Redesigning a minibinder for a DUF1798 protein

The starting design is a 65-residue minibinder that rests two helices, joined by an acidic loop, against a DUF1798 domain-containing protein from Peribacillus deserti. Every structure and binding effect described here is computed rather than measured.

Target sequence: MENRRNRLIQSTEELLELTDQIETIFNQVKEDKQERDFFEEVRPFAEAAKTLTDQWMELALEYVREENPKHIYKEQIEQAGELISTCSVQAFFPSTSLKRFKNQLQSIRYTLQAILLHIKDR

Starting binder: SEKKFLYFLAKQALQVILDAENDDDDDDDDNEELVKSTKRQLKKILKELGGIKFSDFVKLVKKNQ

Predicted structure:
């Protein structure tokens, strides 16, 4: 139980770092407008992001199911996982909408930080 | 599997194109060239998926929504 919470904390912090990395990629791609190699850069990054997100999702959904935390819901976890996966690919395209993308990152961060706050405030 | 992940990647590229074409906030000429670049990348992914035409892929994605 304590070990599961520690793994969820670590996994959630890893996704916050991934989210920062996704934003860095997006900003660089928007600035230079250079096409990234899809098979050498985009695909490996998106696969790694999906692996981390799937691992986090399993831990987070188990946490919600077993501890029923106040104001943290299964649907928020699922949405955050979906957004991380979509953003990890869309960050590489210069045509990605700035306002829409930043709103998606903000939504991801709110969910991840809500989980960390709840775990630490037990 | 490999084909499911390629489909996911193609779907994301398509979503970027559709969002950019419907975005009222972005009306400069650079956006048109960026959308063309994204469409070219999508076509490369579709070639790996067995050569699905762009228009057929759009129909497939809408059908599965």
């Amino acid at each position: 139980m304590e070990n599961r919470r520690n793994r969820l904390i670590q996994s959630t912090e890893e996704l916050l770092e991934l989210t920062d990395q996704i934003e860095t990629i997006f900003n660089q791609v928007k600035e230079d407008k250079q096409e990234r190699d899809f098979f050498e850069e985009v695909r490996p990054f998106a696969e790694a992001a999906k692996t981390l997100t799937d691992q986090w999702m399993e831990l987070a959904l188990e946490y919600v199911r077993e501890e029923n935390p106040k104001h943290i819901y299964k649907e928020q976890i699922e949405q955050a996982g979906e957004l991380i996966s979509t953003c990890s690919v869309q960050a590489f395209f210069p045509s990605t909408s700035l306002k829409r993308f930043k709103n998606q990152l903000q939504s991801i961060r709110y969910t991840l930080q809500a989980i960390l706050l709840h775990i630490k405030d037990r | 599997s490999e084909k499911k992940f390629l489909y996911f990647l193609a779907k994301q590229a398509l979503q970027v194109i559709l969002d950019a074409e419907n975005d009222d906030d972005d009306d400069d000429d650079d956006n048109e060239e960026l959308v063309k670049s994204t469409k070219r990348q999508l076509k490369k992914i579709l070639k790996e998926l067995g050569g699905i035409k762009f228009s057929d892929f759009v129909k497939l994605v809408k059908k599965n929504q």

The binder's first helix lies across a hydrophobic patch formed by the target's F38, V89 and F93. Its second helix also meets F38 and F93, along with the neighboring target loops, while its acidic loop pairs with the target's K33 and K99. All replacements are in the binder.

1. What comes of D to H at position 19 and V to L at position 35? D19, in the first helix, forms a salt bridge with target R100, and V35, in the second, grazes target S95. Predicted affinity holds steady, so the starting design stays. H19 rests against R100 and L35 remains peripheral, suggesting that the salt bridge is dispensable.

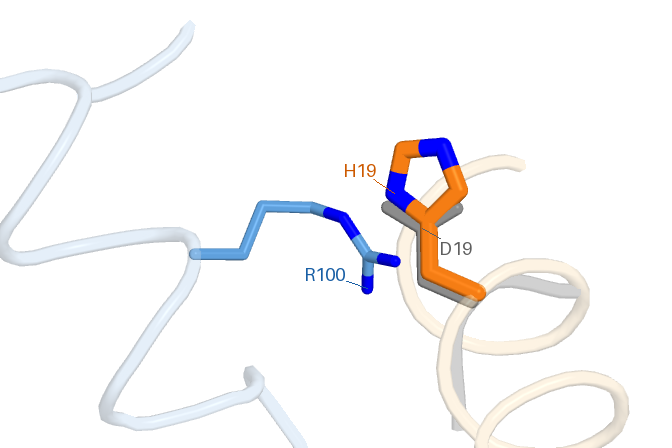
D to H at position 19 beside target R100, with the old side chain gray, the new one orange and the target blue. Here and below, any dashes link polar atoms that lie close in one sampled model; the text follows the consensus of the predictions, so the two can differ.

2. How do A to S at position 13 and D to L at position 30 fare? A13, in the first helix, touches target F93, while loop residue D30 pairs with target K33. Predicted affinity decreases, and the variant is dropped. S13 hardly reaches F93, and L30 meets K33 without a complementary charge. A hydroxyl may suit the aromatic patch poorly, though either replacement could be responsible.

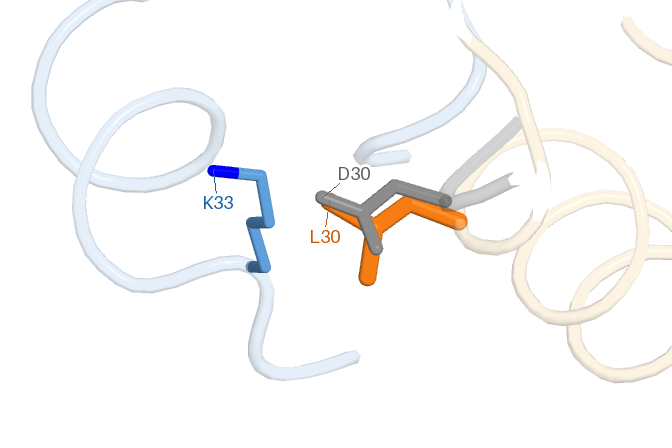
D to L at position 30, with target K33.

3. What about A to I at position 13 with D to N at position 19? A13 contacts target F93, and D19 pairs with target R100. Predicted affinity increases sharply, making this the best design so far. I13 reaches both target F38 and F93, while N19 stays against R100. The larger hydrophobic side chain plausibly fills space that alanine leaves empty, although its contribution is not isolated.

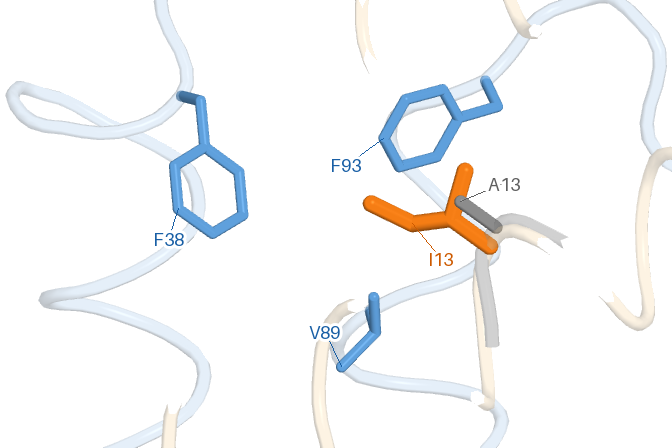
A to I at position 13, with target F38, V89 and F93.

4. What follows from E to L at position 2 and L to S at position 34? E2, early in the first helix, forms a salt bridge with target R43; L34, in the second, lies against target P94 and S95. The pair decreases predicted affinity and is set aside. Both new residues only skim those partners, and serine may be too small to cover the target loop.

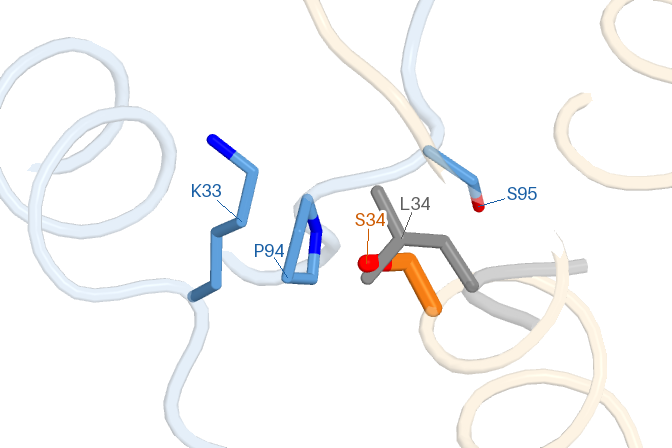
L to S at position 34, with target K33, P94 and S95.

5. How does the design respond to Q to A at position 12 and I to V at position 45? Q12 touches target V89 and hydrogen-bonds to target T86, while I45, in the second helix, meets target F38. Predicted affinity increases, and both replacements carry forward. A12 keeps the V89 contact and a backbone hydrogen bond to target Q90, and V45 still reaches F38. Smaller side chains may let the helices settle more comfortably, but the contacts offer no clear explanation.

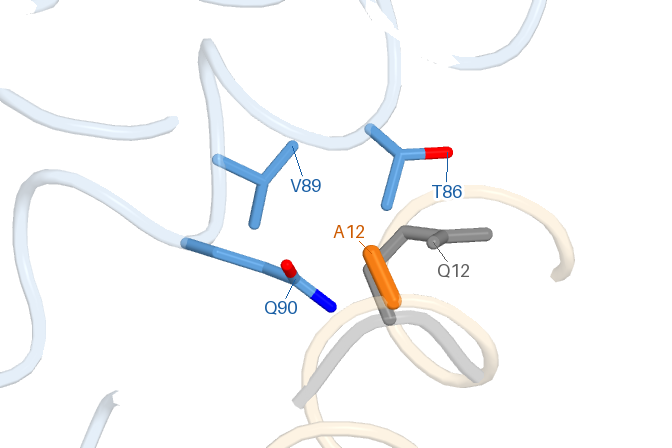
Q to A at position 12, with target T86, V89 and Q90.

6. What happens with E to A at position 2 and F to E at position 5? E2 pairs with target R43, and F5 lies across target A46, E47 and K50. Predicted affinity is about the same, and neither is kept. The salt bridge goes, and E5 touches K50 but sits near the like-charged E47. New contacts from binder L6, F8 and L9 may compensate.

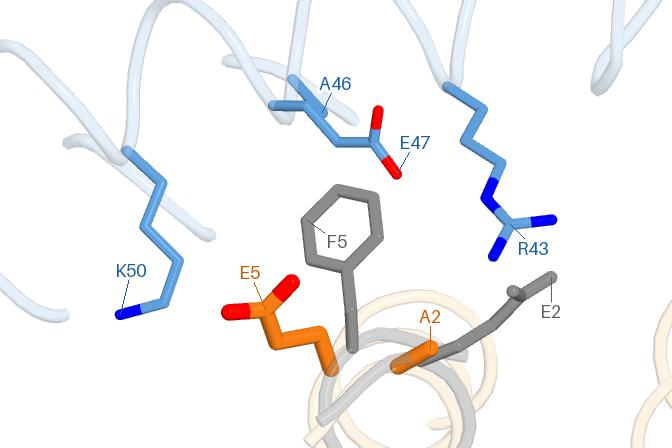
F to E at position 5 and E to A at position 2, with target R43, A46, E47 and K50.

7. Where do I to T at position 13 and V to P at position 45 lead? Both old residues touch target F38, and I13 also meets target F93. Predicted affinity decreases steeply, so the variant is discarded. T13 loses F38, while P45 contacts target F38 and F39. Threonine offers less hydrophobic surface and proline can distort a helix, so both may contribute.

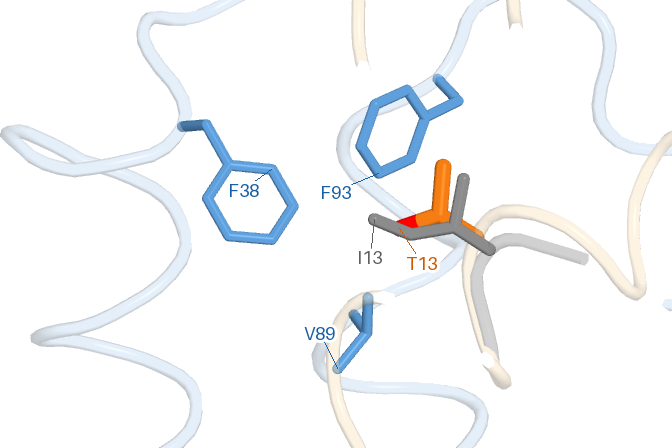
I to T at position 13, with target F38, V89 and F93.

8. What is the effect of A to L at position 20 and L to T at position 34? A20, in the first helix, brushes target S95, while L34 covers target P94 and S95. With predicted affinity little changed, the best design so far stands. L20 stays marginal, but T34 touches target K33 and P94 and hydrogen-bonds to S95, perhaps making up for leucine's lost bulk.

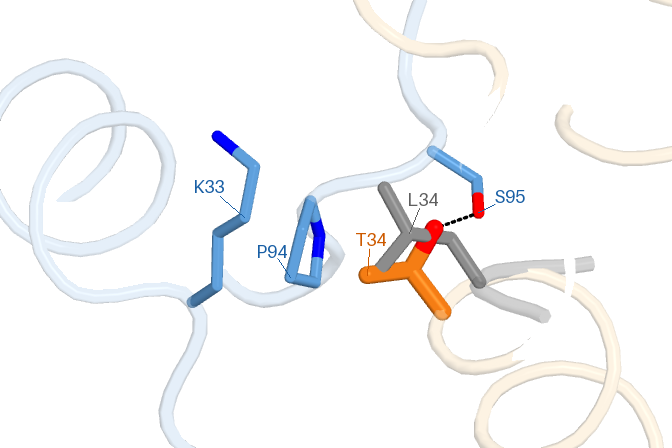
L to T at position 34, with target K33, P94 and S95.

9. And L to M at position 9 with N to I at position 31? L9 sits against target F38 and R43; N31, in the second helix, has no consistent partner. Predicted affinity increases, and this becomes the best design so far. M9 adds target V89 to its contacts, and I31 reaches target S95. Flexible methionine may fit the patch more closely, though either new contact could account for the gain.

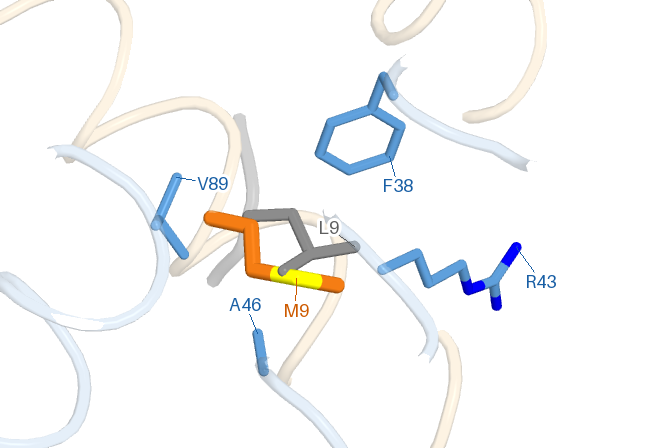
L to M at position 9, with target F38, R43, A46 and V89.

10. What do M to W at position 9 and V to S at position 16 bring? M9 touches target F38, R43 and V89, while V16, further along the same helix, meets target Q90, S95 and T96. Predicted affinity decreases, so both old residues stay. W9 extends to target A46 and E47 as binder F5 loses them, suggesting crowding. S16 hydrogen-bonds to T96 but gives up S95, another possible cost.

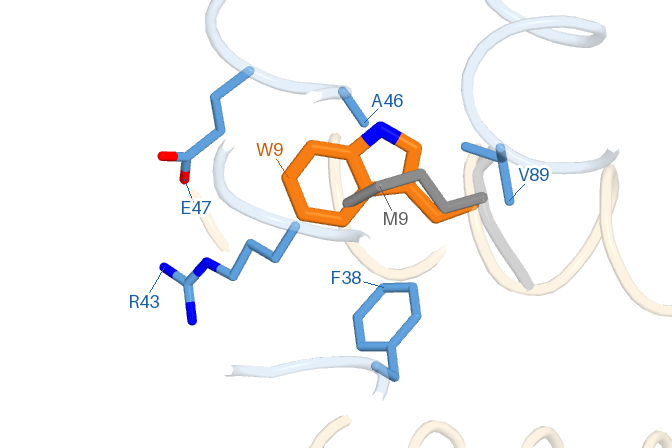
M to W at position 9, with target F38, R43, A46, E47 and V89.

11. How do V to T at position 16 and I to Q at position 31 play out? V16 contacts target Q90, S95 and T96, and I31 also touches S95. There is no clear change in predicted affinity, and neither is adopted. T16 hydrogen-bonds to Q90 and T96, and Q31 to the S95 backbone. These bonds may only repay the cost of taking polar groups out of water.

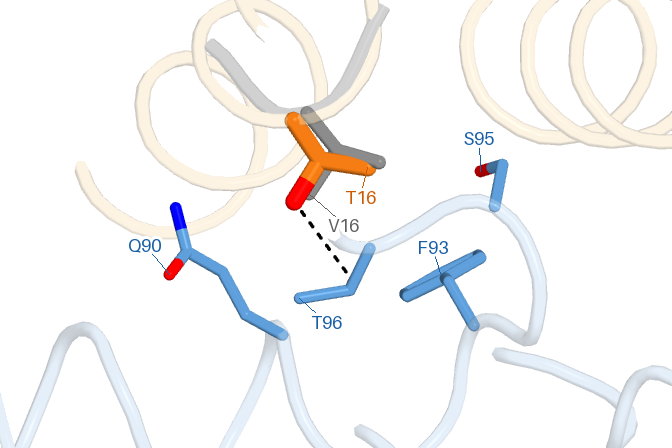
V to T at position 16, with target Q90, F93, S95 and T96.

12. What results from I to F at position 13 and D to Y at position 26? I13 nestles among target F38, V89 and F93, while loop residue D26 has no lasting contact. A large decrease in predicted affinity rules the variant out. F13 keeps both aromatic partners but loses V89, and Y26 finds no partner. The rigid ring probably fits the patch poorly, though an effect on the binder's loop remains possible.

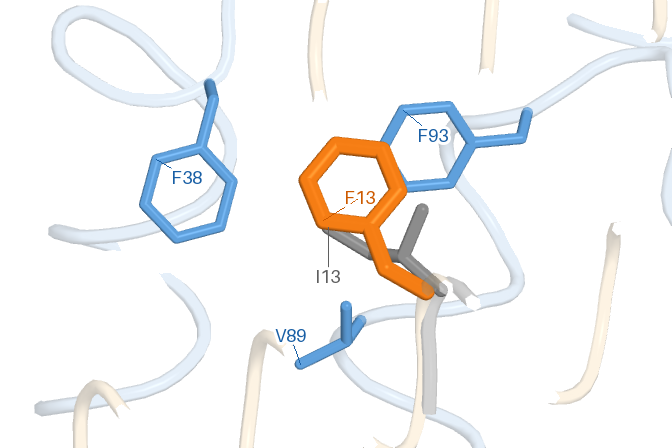
I to F at position 13, with target F38, V89 and F93.

13. What about D to E at position 30 with S to R at position 37? D30 pairs with target K33, and S37, in the second helix, hydrogen-bonds to target E35. Predicted affinity stays level, and the design is left as it is. E30 preserves the salt bridge, while R37 only grazes K33 and E35, suggesting that the serine's bond matters little.

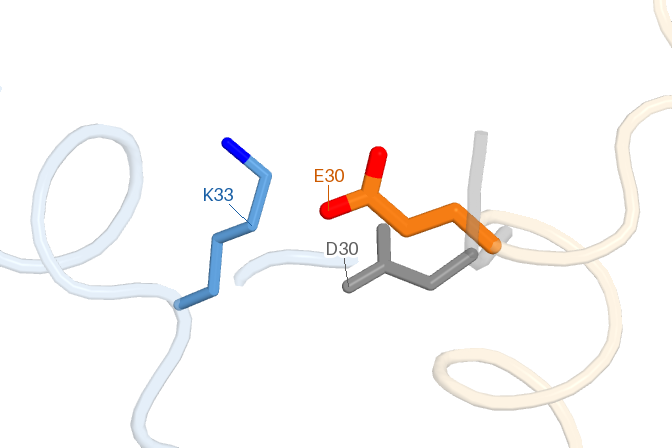
D to E at position 30, with target K33.

14. How does Y to R at position 7 combine with V to T at position 16? Y7, in the first helix, has no regular target partner; V16 meets target Q90, S95 and T96. Predicted affinity scarcely moves, and neither carries forward. R7 is likewise unengaged, while T16 touches S95 and hydrogen-bonds to T96. Threonine's valine-like shape probably makes it an even trade.

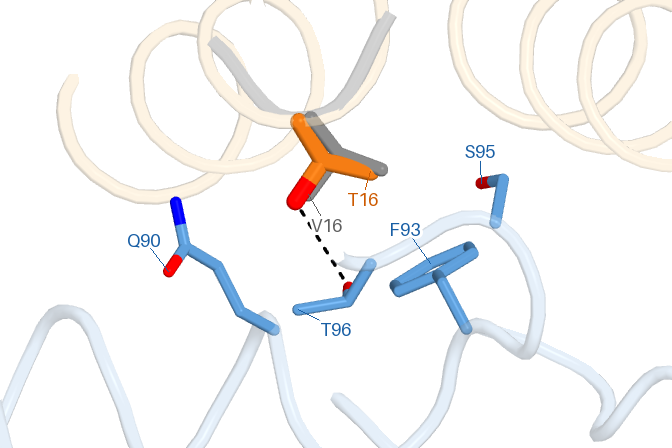
V to T at position 16, beside target Q90, F93, S95 and T96.

15. What if V to T at position 16 comes with S to R at position 37? V16 rests against target Q90, S95 and T96, and S37 bonds to target E35. The best design so far stays, as predicted affinity is similar. T16 again bonds to T96 and R37 makes only glancing contact, consistent with both being tolerated.

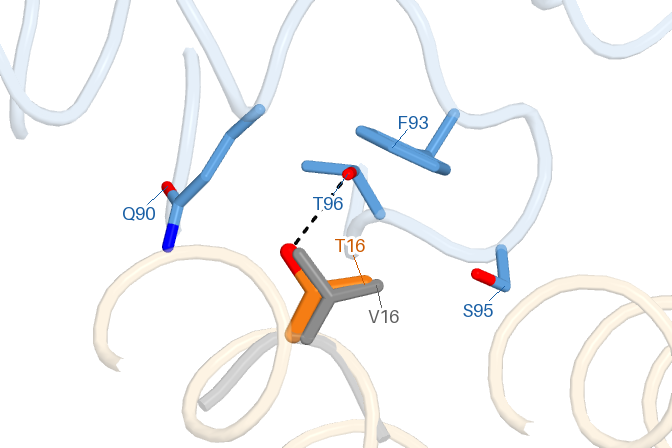
V to T at position 16, shown with target Q90, F93, S95 and T96.

16. What comes of E to Q at position 2 and D to H at position 26? E2 forms its salt bridge with target R43, and D26 lacks a stable partner. Predicted affinity is essentially unchanged, so neither is retained. Q2 only brushes R43 and H26 stays free, suggesting that this salt bridge adds little.

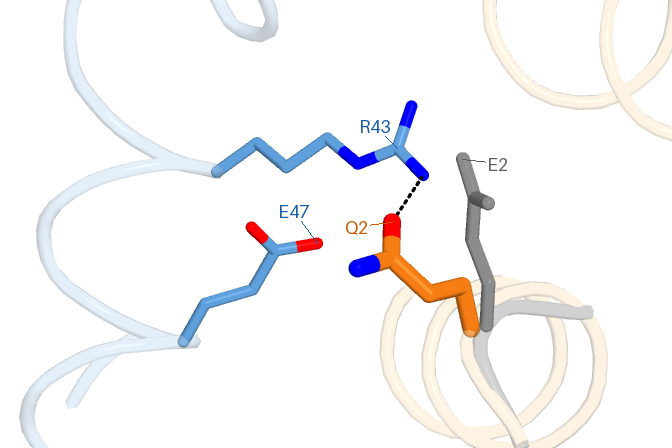
E to Q at position 2, with target R43 and E47.

17. How do D to Y at position 25 and Q to E at position 41 fare? Loop residue D25 skims target K99. Q41, in the second helix, touches target E35, F38 and F93, hydrogen-bonding to E35 and the backbone of target R36 and F38. Predicted affinity holds, and the variant is not taken up. E41 keeps F38 and F93 but loses E35 and R36 and sits near the acidic target D37. Y25 now leans on K99, possibly offsetting this.

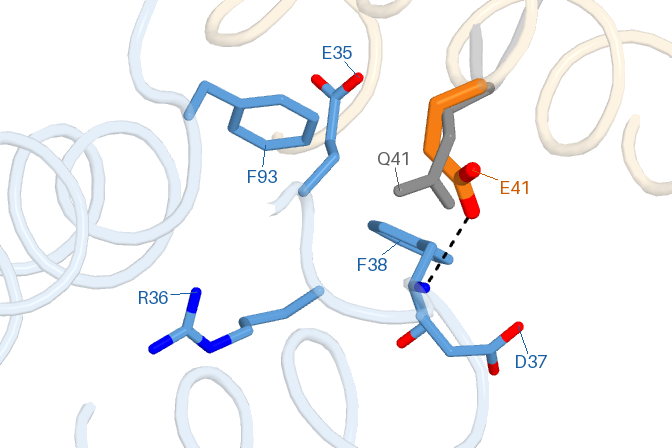
Q to E at position 41, with target E35, R36, D37, F38 and F93.

18. What happens with A to S at position 12 and D to N at position 30? A12 touches target T86 and V89, with a backbone bond to target Q90, and D30 pairs with target K33. Predicted affinity remains much the same, and neither is kept. S12 preserves alanine's contacts while N30 lets go of K33, so this salt bridge also looks optional. That points toward S13 as the likelier problem in the second variant.

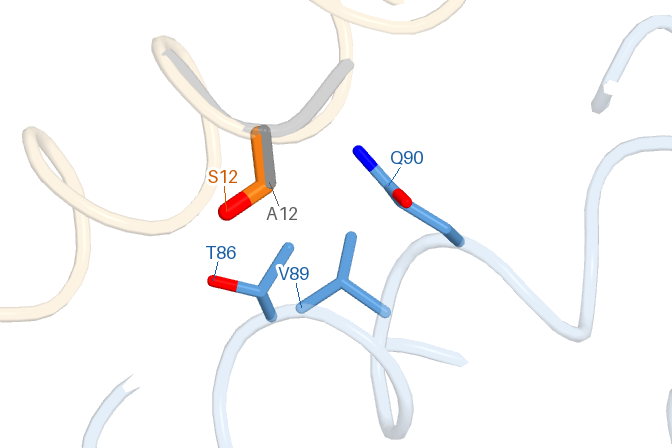
A to S at position 12, with target T86, V89 and Q90.

The best design overall is the ninth variant, which differs from the start by carrying M9, A12, I13, N19, I31 and V45. Its predicted affinity is far higher than the starting design's, and its interface is modelled with confidence.

Final binder: SEKKFLYFMAKAILQVILNAENDDDDDDDDIEELVKSTKRQLKKVLKELGGIKFSDFVKLVKKNQ

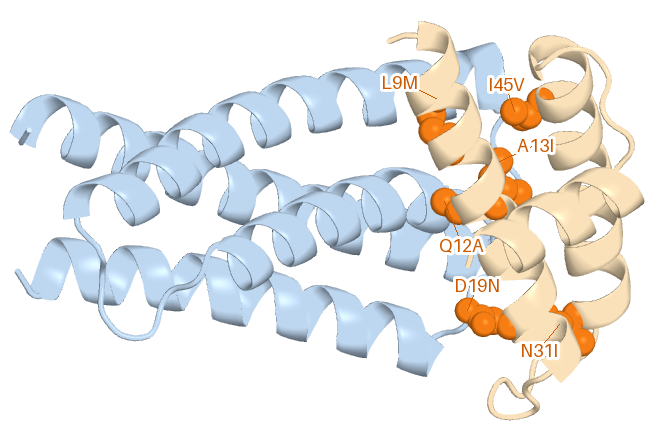
The final complex, with the target pale blue, the binder pale orange and side chains that differ from the start as orange spheres.

The predictions favor a binder that fits the target's F38, V89 and F93 with medium-sized hydrophobic side chains. Binder position 13 appears most sensitive: isoleucine accompanies the largest gain, while serine, threonine and phenylalanine all accompany losses. Around it, the favored binder has methionine at 9, a small residue at 12, valine or threonine at 16 and valine at 45. Along the target's P94 and S95, leucine or threonine serves at 34, and isoleucine or glutamine at 31. Because the replacements come in pairs, these individual preferences remain inferences.

Salt bridges from binder positions 2, 19 and 30 each seem expendable, and extra hydrogen bonds bring no clear predicted gain. The choices to avoid appear to be polar or aromatic residues at 13, tryptophan at 9, serine at 16 or 34, and proline at 45 in the second helix.